# Working Out a Minibinder for a Peroxiredoxin Surface

The surface to be covered is a mixed one. At its middle lies a short nonpolar strand segment with a proline, a phenylalanine and a leucine. Around it, loops and helix ends supply lysines and arginines, with a threonine and an aspartate among them. A good partner must therefore deal with both greasy and positively charged ground.

The target is a thioredoxin-dependent peroxiredoxin from Thermoprotei, possibly a single domain of it. Enzymes of this family break down peroxides using a reactive cysteine. The binder is a 75-residue helical minibinder. Every structure and every outcome here is computed, not measured: mutants are ranked on modelled complexes, and real binding is unknown.

Target sequence: MQCVEEGSLAPDFELADQDGKIFRLSSMRGKYVVLYFYPKAMTRGCTIEAIEFRDSYQKILSLGAVVVGVSKDSIDSIKKFSQKYGLPFTLLSDPEGVVIKQYCVQGPFGLARRVTFLIDDKGIVRKKWNKVNPLGHAMEVIKEIEALRGG

Starting binder sequence: DEEEEERFIREFRAILAEADDEEEFNERTYRLFVRLLAEFPSERFLGRHLALFRALDEDEYARRLEREFRRRHGR

In silico complex, binder last:
Amino acid sequence: MQCVEEGSLAPDFELADQDGKIFRLSSMRGKYVVLYFYPKAMTRGCTIEAIEFRDSYQKILSLGAVVVGVSKDSIDSIKKFSQKYGLPFTLLSDPEGVVIKQYCVQGPFGLARRVTFLIDDKGIVRKKWNKVNPLGHAMEVIKEIEALRGG
Amino acid sequence: DEEEEERFIREFRAILAEADDEEEFNERTYRLFVRLLAEFPSERFLGRHLALFRALDEDEYARRLEREFRRRHGR
């Protein structure tokens, strides 16, 4: 299986979001997608990462991008996570790890590693952060989107 | 060891489904790891479990697990 790399078309998928609604990646054509994978809702690093995306989300939206988070957590768990921290963006549940495996981001015990893909308005992966530090990551993503759109 | 892996995965999946917050998840996961390492004390198994806590940015739990393993198994 080829891993997802910069310059390739992001593999399409469907997953349920925190409200049980089906999300399909290919429906997002016309927008940039910040597709980020994280190990487990409610843990320290995952919470920091989500809060920083939350606090930056109006800026991300103004640049024509949306944030979409993926983990093995159940729908109920990502709903609780979203509600507790007021997360305005989409969280997706991959309890069987199918998309996590498809994107080659499996970590210990099948949980997702902390990896972020920036996908452009045509579905092409423009940037992959293969080992994310939660602190400051939202700003890294914003700078990359600005460079791509401003250049 | 394959049977042990299966049992661990089942118990871990239960924690994933049931735990409501990070402290509950971390404590239940820690207790599960200590129990299984007491039954199957190996450096390789320890290393795998430490990797999980480190991947979750839970370095304090990783250090706690390693200290408990060493205390119990004379390492």
């Amino acid at each position: 299986m080829q891993c997802v790399e910069e310059g390739s078309l992001a593999p399409d998928f469907e997953l349920a979001d925190q409200d049980g609604k089906i999300f399909r990646l290919s429906s997002m054509r016309g927008k940039y997608v910040v597709l980020y994978f994280y190990p487990k809702a409610m843990t320290r690093g995952c919470t920091i990462e989500a809060i920083e995306f939350r606090d930056s989300y109006q800026k991300i939206l103004s640049l024509g991008a949306v944030v979409v988070g993926v983990s093995k957590d159940s729908i109920d768990s990502i709903k609780k996570f979203s509600q507790k921290y007021g997360l305005p963006f989409t969280l997706l549940s991959d309890p069987e790890g199918v998309v996590i495996k498809q994107y080659c981001v499996q970590g210990p015990f099948g949980l997702a590693r902390r990896v972020t893909f920036l996908i452009d308005d045509k579905g092409i992966v423009r940037k992959k952060w293969n080992k994310v530090n939660p602190l400051g990551h939202a700003m890294e993503v914003i700078k990359e989107i600005e460079a791509l759109r401003g250049g | 060891d394959e049977e042990e892996e299966e049992r661990f995965i089942r118990e871990f999946r239960a924690i994933l489904a049931e735990a409501d917050d990070e402290e509950e998840f971390n404590e239940r996961t820690y207790r599960l790891f200590v129990r299984l390492l007491a039954e199957f004390p190996s450096e390789r198994f320890l290393g795998r479990h430490l990797a999980l806590f480190r991947a979750l940015d839970e370095d304090e739990y990783a250090r706690r697990l390693e200290r408990e393993f060493r205390r119990r198994h004379g390492r």

In the starting model, the binder's Phe8, Phe12, Phe33 and Leu52 gather around the target's Phe109, and Leu16 and Phe12 meet the target's Leu111. At the rim, the binder's Asp20 pairs with the target's Lys80, and Asp57 with the target's Arg114. This design is the first running best.

## A51F + D57N

Problem: Ala51 lies in the binder's helix 3 and Asp57 in the loop just after it. What happens when the first becomes phenylalanine and the second asparagine?

Solution: The mutant is inferior by the score, and the starting design stays the running best. Ala51 had only grazed the target's Pro108, while Asp57 packed on Gly45 and formed a salt bridge with Arg114. The mutant has no reliable modelled pose, so its new contacts cannot be read. Asparagine has no charge to offer Arg114, which may contribute, but the larger Phe51 came with it and the two effects cannot be separated.

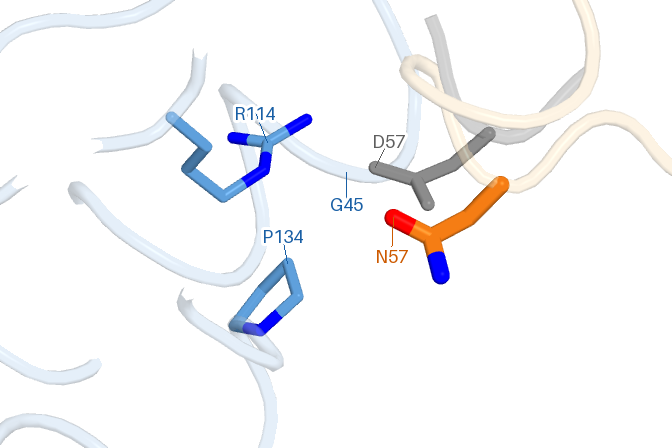
Close-up of D57N with the target's Gly45, Arg114 and Pro134; the old side chain is gray, the new one orange and the target's residues blue. In every panel, a dashed line is a polar contact in that particular model; only those that persist from model to model count as bonds in the text.

## L16F + H49M

Problem: Leu16 is near the end of helix 1, and His49 is in helix 3. Does the pair of substitutions to phenylalanine and methionine help?

Solution: By the score this mutant is superior, and it becomes the running best. Leu16 packed on the target's Lys40 and Leu111. Phe16 keeps both, adds Lys72 and Asp73, and its backbone hydrogen-bonds to Lys40. Met49, by contrast, loses the contact His49 had with Phe109. The larger aromatic side chain probably accounts for the wider coverage at 16, though the gain in score belongs to the pair.

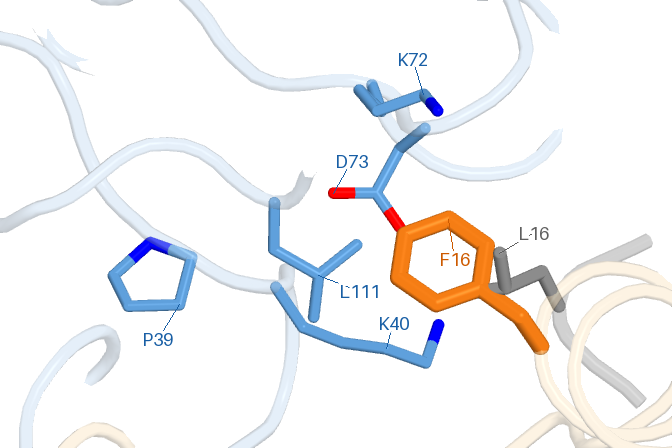
Close-up of L16F with the target's Pro39, Lys40, Lys72, Asp73 and Leu111.

## F16E + E22N

Problem: Phe16 now becomes glutamate, a negative residue in a neighborhood with lysines, while Glu22 in helix 2 becomes asparagine. Is charge a fair exchange for an aromatic ring?

Solution: The score puts this mutant in the inferior group, so both substitutions are dropped. Glu16 keeps the backbone hydrogen bond to the target's Lys40 but none of the side-chain packing on Lys40, Lys72, Asp73 and Leu111. Asn22 still packs on Thr43 but gives up Glu22's salt bridge and hydrogen bond with Arg44. A plausible reading is that the charge at 16 does not repay the lost ring surface, although the change at 22 may share the blame.

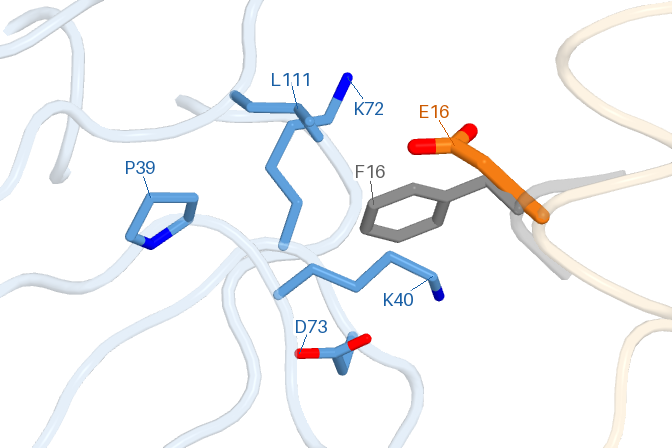
Close-up of F16E with the target's Pro39, Lys40, Lys72, Asp73 and Leu111.

## E22D + L56Y

Problem: Glu22 is shortened to aspartate with its charge kept, and Leu56, at the end of helix 3, becomes tyrosine. Are these gentle changes?

Solution: Far inferior by the score; the running best is unchanged. Before the change, Glu22 packed on the target's Thr43 and Arg44 and was bonded to Arg44, while Leu56 packed on Pro39. No trustworthy pose exists for the mutant, so the contacts cannot say which substitution does the harm. Tyrosine is bulkier and more polar than leucine, which may matter beside Pro39.

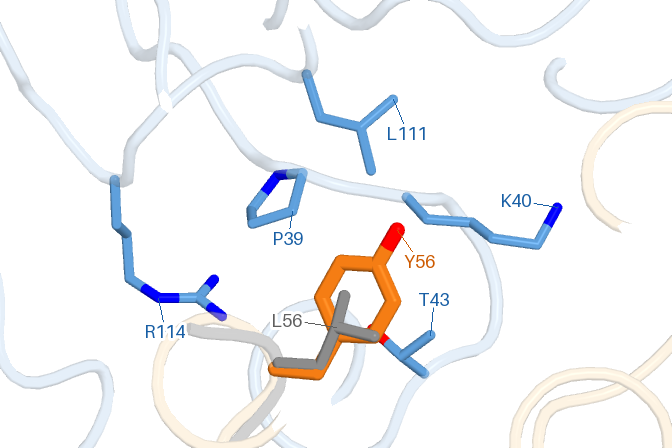
Close-up of L56Y with the target's Pro39, Lys40, Thr43, Leu111 and Arg114.

## L52K

Problem: Leu52, in the middle of helix 3, is replaced by lysine, with nothing else altered. What does a positive charge do here?

Solution: It leaves the mutant far inferior by the score, and leucine stays. Leu52 packed on the target's Pro108 and Phe109, both nonpolar. The mutant's pose is too uncertain to compare contacts, but the substitution stands alone, so the drop is its own. The likely reason is that a charged side chain is poorly matched to this greasy spot.

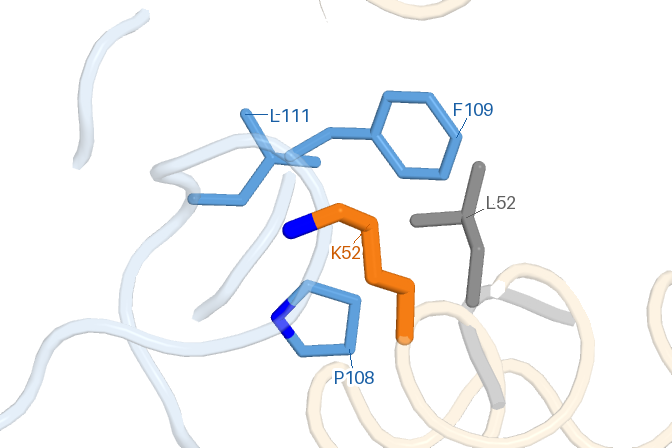
Close-up of L52K, the mutant laid onto the earlier design's pose, with the target's Pro108, Phe109 and Leu111.

## E22A + A55T

Problem: Glu22 loses its charge altogether as alanine, and Ala55 in helix 3 grows into threonine. How does the balance fall?

Solution: The mutant is superior by the score and takes over as the running best. Ala22 still packs on the target's Thr43 but no longer engages Arg44, so a salt bridge and a hydrogen bond are gone. Thr55 packs on Pro39 as well as Pro108, where Ala55 reached only Pro108. The slightly larger side chain at 55 may help, yet the pair cannot be split, and the result suggests only that the Arg44 bonds can be spared in this combination.

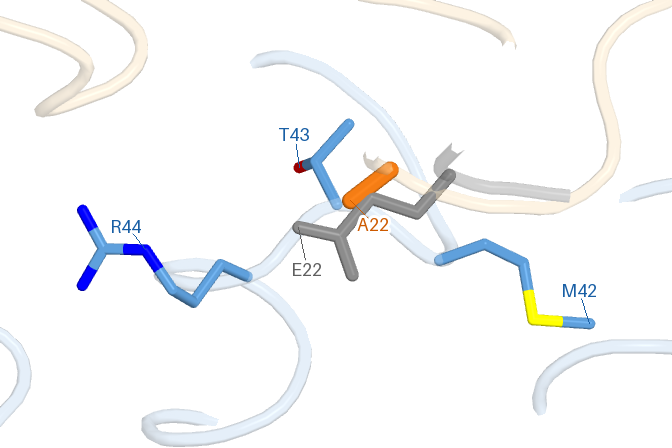
Close-up of E22A with the target's Met42, Thr43 and Arg44.

## N26F + L52A

Problem: Asn26 in helix 2 becomes phenylalanine, while Leu52 is trimmed to alanine. Does adding bulk in one place make up for removing it in another?

Solution: The two designs are level by the score, and the running best is kept. Asn26 had no steady contact; Phe26 packs on the target's Thr43. Ala52 holds on to Phe109 but gives up Pro108 and Leu111. Elsewhere, Leu56 gains Leu111 and Thr55 trades Pro108 for it, while the salt bridges from Asp20 to Lys80 and from Glu58 to Arg44 disappear. Gains and losses may roughly cancel.

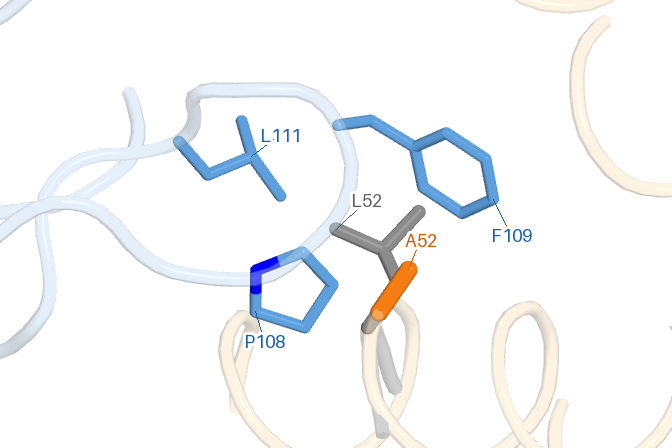
Close-up of L52A with the target's Pro108, Phe109 and Leu111.

## A51G + E66D

Problem: Ala51 shrinks to glycine, and Glu66, out in helix 4, becomes aspartate. Does either matter?

Solution: Hardly, since the mutant is about equal by the score and is not carried forward. Gly51 makes only a faint contact with the target's Pro108, where Ala51 had packed. Residue 66 has no steady contact in either form. The model also loses the Asp20 to Lys80 salt bridge and the packing of Leu52 and Thr55 on Pro108, so the contacts do not explain why the score holds.

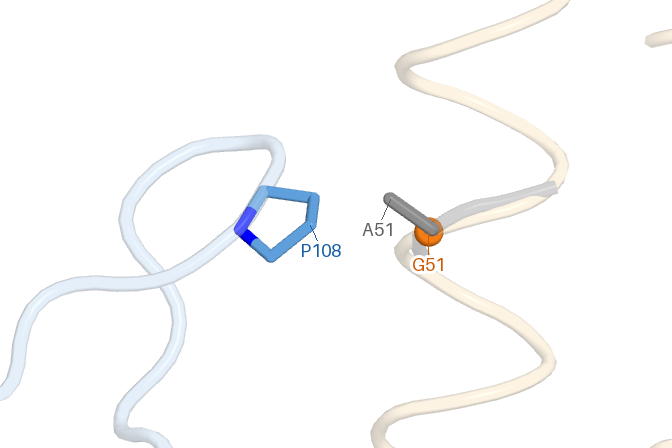
Close-up of A51G with the target's Pro108.

## A19H

Problem: Ala19 sits in the loop after helix 1. What follows when it alone becomes histidine?

Solution: An inferior design by the score, so alanine is retained. Both side chains only graze the target's Lys40. The salt bridge between the binder's Asp20 and the target's Lys80 is missing from the new model, but it was also missing from mutants that held level, so it is a weak explanation. The contacts leave this result largely open.

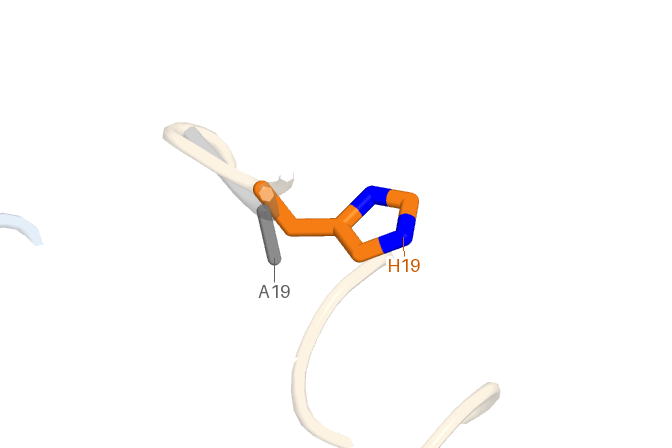
Close-up of A19H, where no target residue is close enough to be drawn.

## F25L + L52M

Problem: Phe25 in helix 2 becomes leucine, and Leu52 becomes methionine. Both replacements are nonpolar, so is the character of the interface preserved?

Solution: Not as far as the score can tell: the mutant is far inferior, and neither substitution is kept. Met52 retains all of Leu52's partners, the target's Pro108, Phe109 and Leu111. Leu25 only lightly meets Lys40 and Thr43, where Phe25 packed on Lys40. Phe16 also loses Lys72 and Asp73, and Asp20 loses Lys80. The contacts point to the missing ring at 25 as the likelier cause, without proving it.

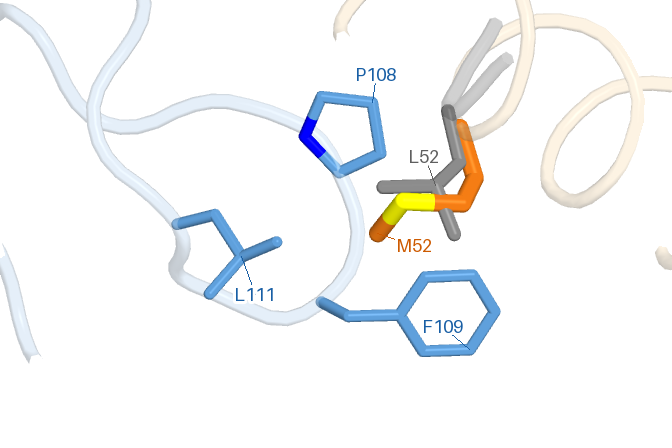
Close-up of L52M with the target's Pro108, Phe109 and Leu111.

## T55K + E58W

Problem: Thr55 becomes lysine, and Glu58, in the loop after helix 3, becomes tryptophan. What do a new positive charge and a lost negative one do together?

Solution: This mutant is far inferior by the score, leaving the running best in place. Thr55 packed on the target's Pro39 and Pro108, and Glu58 formed a salt bridge with Arg44. The new pose is not dependable. Both substitutions make the binder more positive against a surface already rich in lysine and arginine, a reasonable suspect, but their shares are unknown.

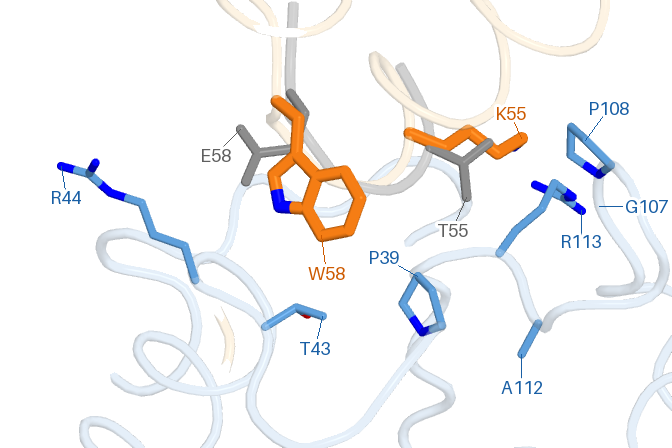
Close-up of T55K and E58W with the target's Pro39, Thr43, Arg44, Gly107, Pro108, Ala112 and Arg113.

## D21A + R48L

Problem: Asp21, in the loop before helix 2, becomes alanine, and Arg48 in helix 3 becomes leucine. Can the binder do without these two charges?

Solution: By the score, no: the mutant is far inferior and is set aside. Yet residue 21 grazes the target's Met42 before and after, and residue 48 packs on Phe109 in both forms. Asp20 loses Lys80 and Leu52 loses Pro108, but both losses also occur in a mutant that held level. The contacts do not account for so large a drop.

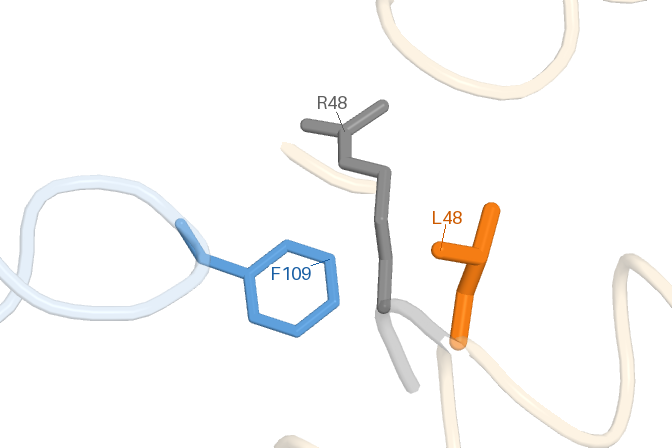
Close-up of R48L with the target's Phe109.

## F8L + L52A

Problem: Phe8, early in helix 1, becomes leucine, and Leu52 is again cut to alanine. What do two smaller side chains do?

Solution: The score rates this mutant superior, and it becomes the running best. Phe8 had no steady contact in the previous model, whereas Leu8 packs on the target's Phe109. Ala52 keeps Phe109 and loses Pro108 and Leu111, while Leu56 picks up Leu111. The Asp20 to Lys80 salt bridge is absent. Leucine's smaller size may suit position 8; L52A only held level when paired with N26F, so it cannot claim the gain.

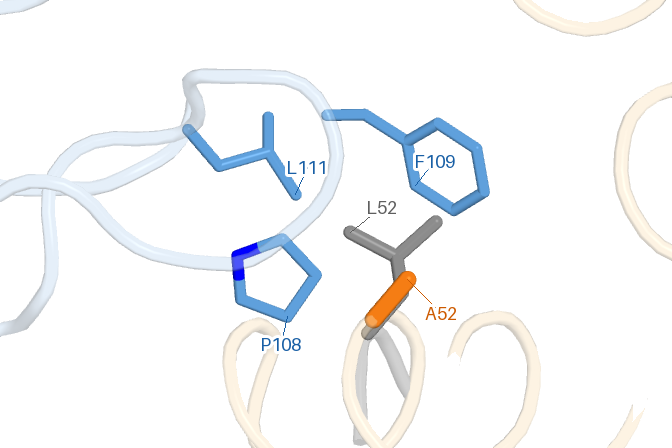
Close-up of L52A with the target's Pro108, Phe109 and Leu111.

## R13D

Problem: Arg13, in helix 1, becomes aspartate, a full reversal of charge in a single substitution. Which sign fits?

Solution: The negative one, since the mutant is superior by the score and becomes the running best. Arg13 sat close to the target's Lys72, like charge against like. Asp13 forms a salt bridge with that lysine. Arg48 loses its packing on Phe109, but the swap from repulsion to attraction probably outweighs this.

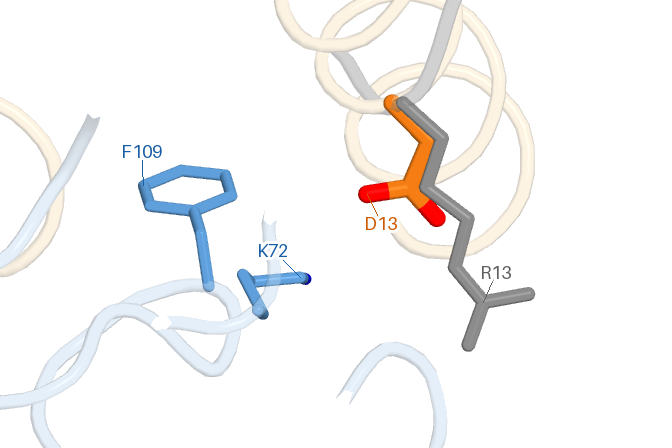
Close-up of R13D with the target's Lys72 and Phe109.

## M49L + L56S

Problem: Met49 becomes leucine, and Leu56 becomes serine, both in helix 3. Does the helix tolerate them?

Solution: The mutant is far inferior by the score, and both original residues remain. Met49 only grazed the target's Phe109, while Leu56 packed on Pro39 and Leu111. The pose is unreliable, so new contacts cannot be given. Serine is small and polar, a likely poor stand-in for leucine there, though M49L is not cleared.

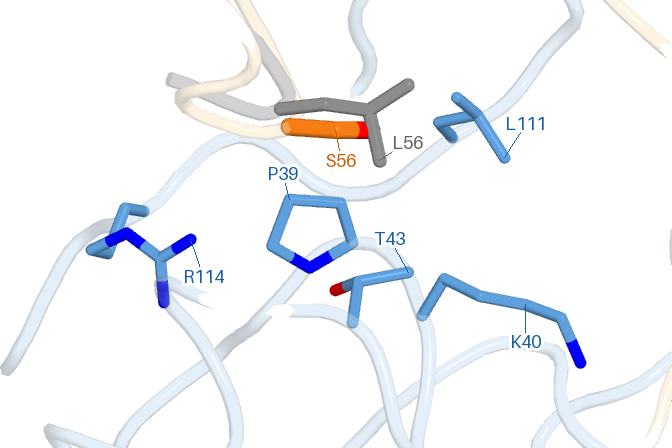
Close-up of L56S with the target's Pro39, Lys40, Thr43, Leu111 and Arg114.

## D1S + E4A

Problem: Asp1 and Glu4, at the binder's start, become serine and alanine. Do two lost negative charges register?

Solution: The score barely distinguishes the designs, and the running best stands. None of the four side chains has a steady contact with the target, which fits the flat result.

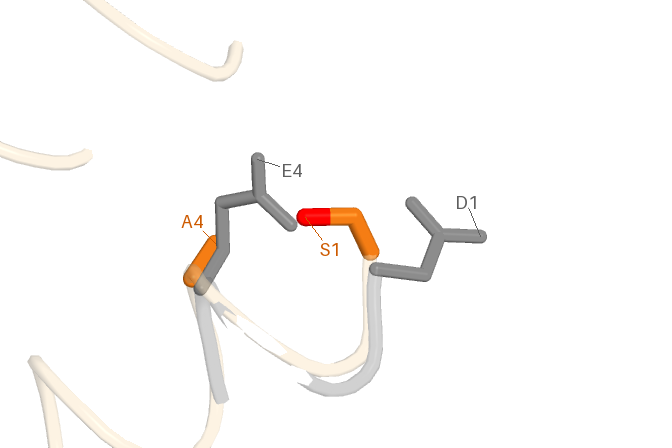
Close-up of D1S and E4A, where no target residue is close enough to be drawn.

## The Resulting Design

The overall best is the R13D mutant, which also carries F8L, L16F, E22A, H49M, L52A and A55T. It is far superior to the starting design by the score, with a confidently predicted interface.

Final binder sequence: DEEEEERLIREFDAIFAEADDAEEFNERTYRLFVRLLAEFPSERFLGRMLAAFRTLDEDEYARRLEREFRRRHGR

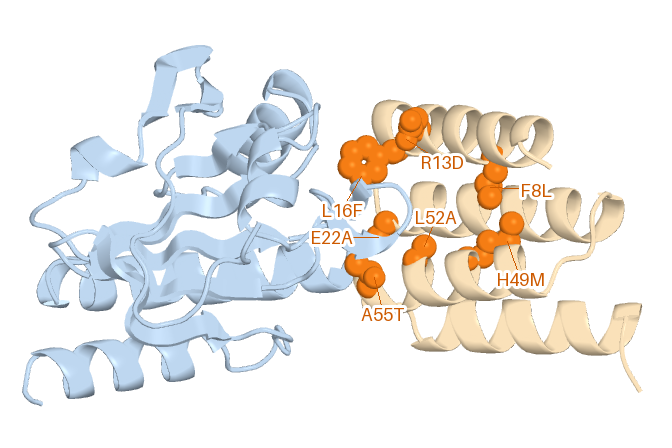
The whole final complex, with the target pale blue, the binder pale orange and the side chains that differ from the start as orange spheres.

## What This Target Wants from a Binder

The predictions favor a nonpolar core. Binder residues 8, 12, 33 and 52 face the target's Phe109, and 12, 16, 55 and 56 meet Leu111. Position 52 accepts leucine or alanine but not lysine; methionine there was tried only beside F25L and stays unresolved. Phenylalanine looks best at 16 and 25, and leucine at 56, though the alternatives were all tested in pairs. Small residues suit 51, and threonine serves at 55.

Around that core, the predictions favor negative charge facing the target's lysines and arginines. Aspartate at 13, opposite Lys72, is the clearest case because it was tested alone. Asp57 opposite Arg114 is worth keeping, and so is Asp20 opposite Lys80, although that contact comes and goes between models. Not every salt bridge is essential: alanine at 22 belongs to the best design despite losing Arg44.

What to avoid is positive charge at 52 and, probably, at 55, along with polar replacements for the core side chains. Alanine is the safer choice at 19, and Asp21 and Arg48 are better left together, for reasons the contacts do not reveal.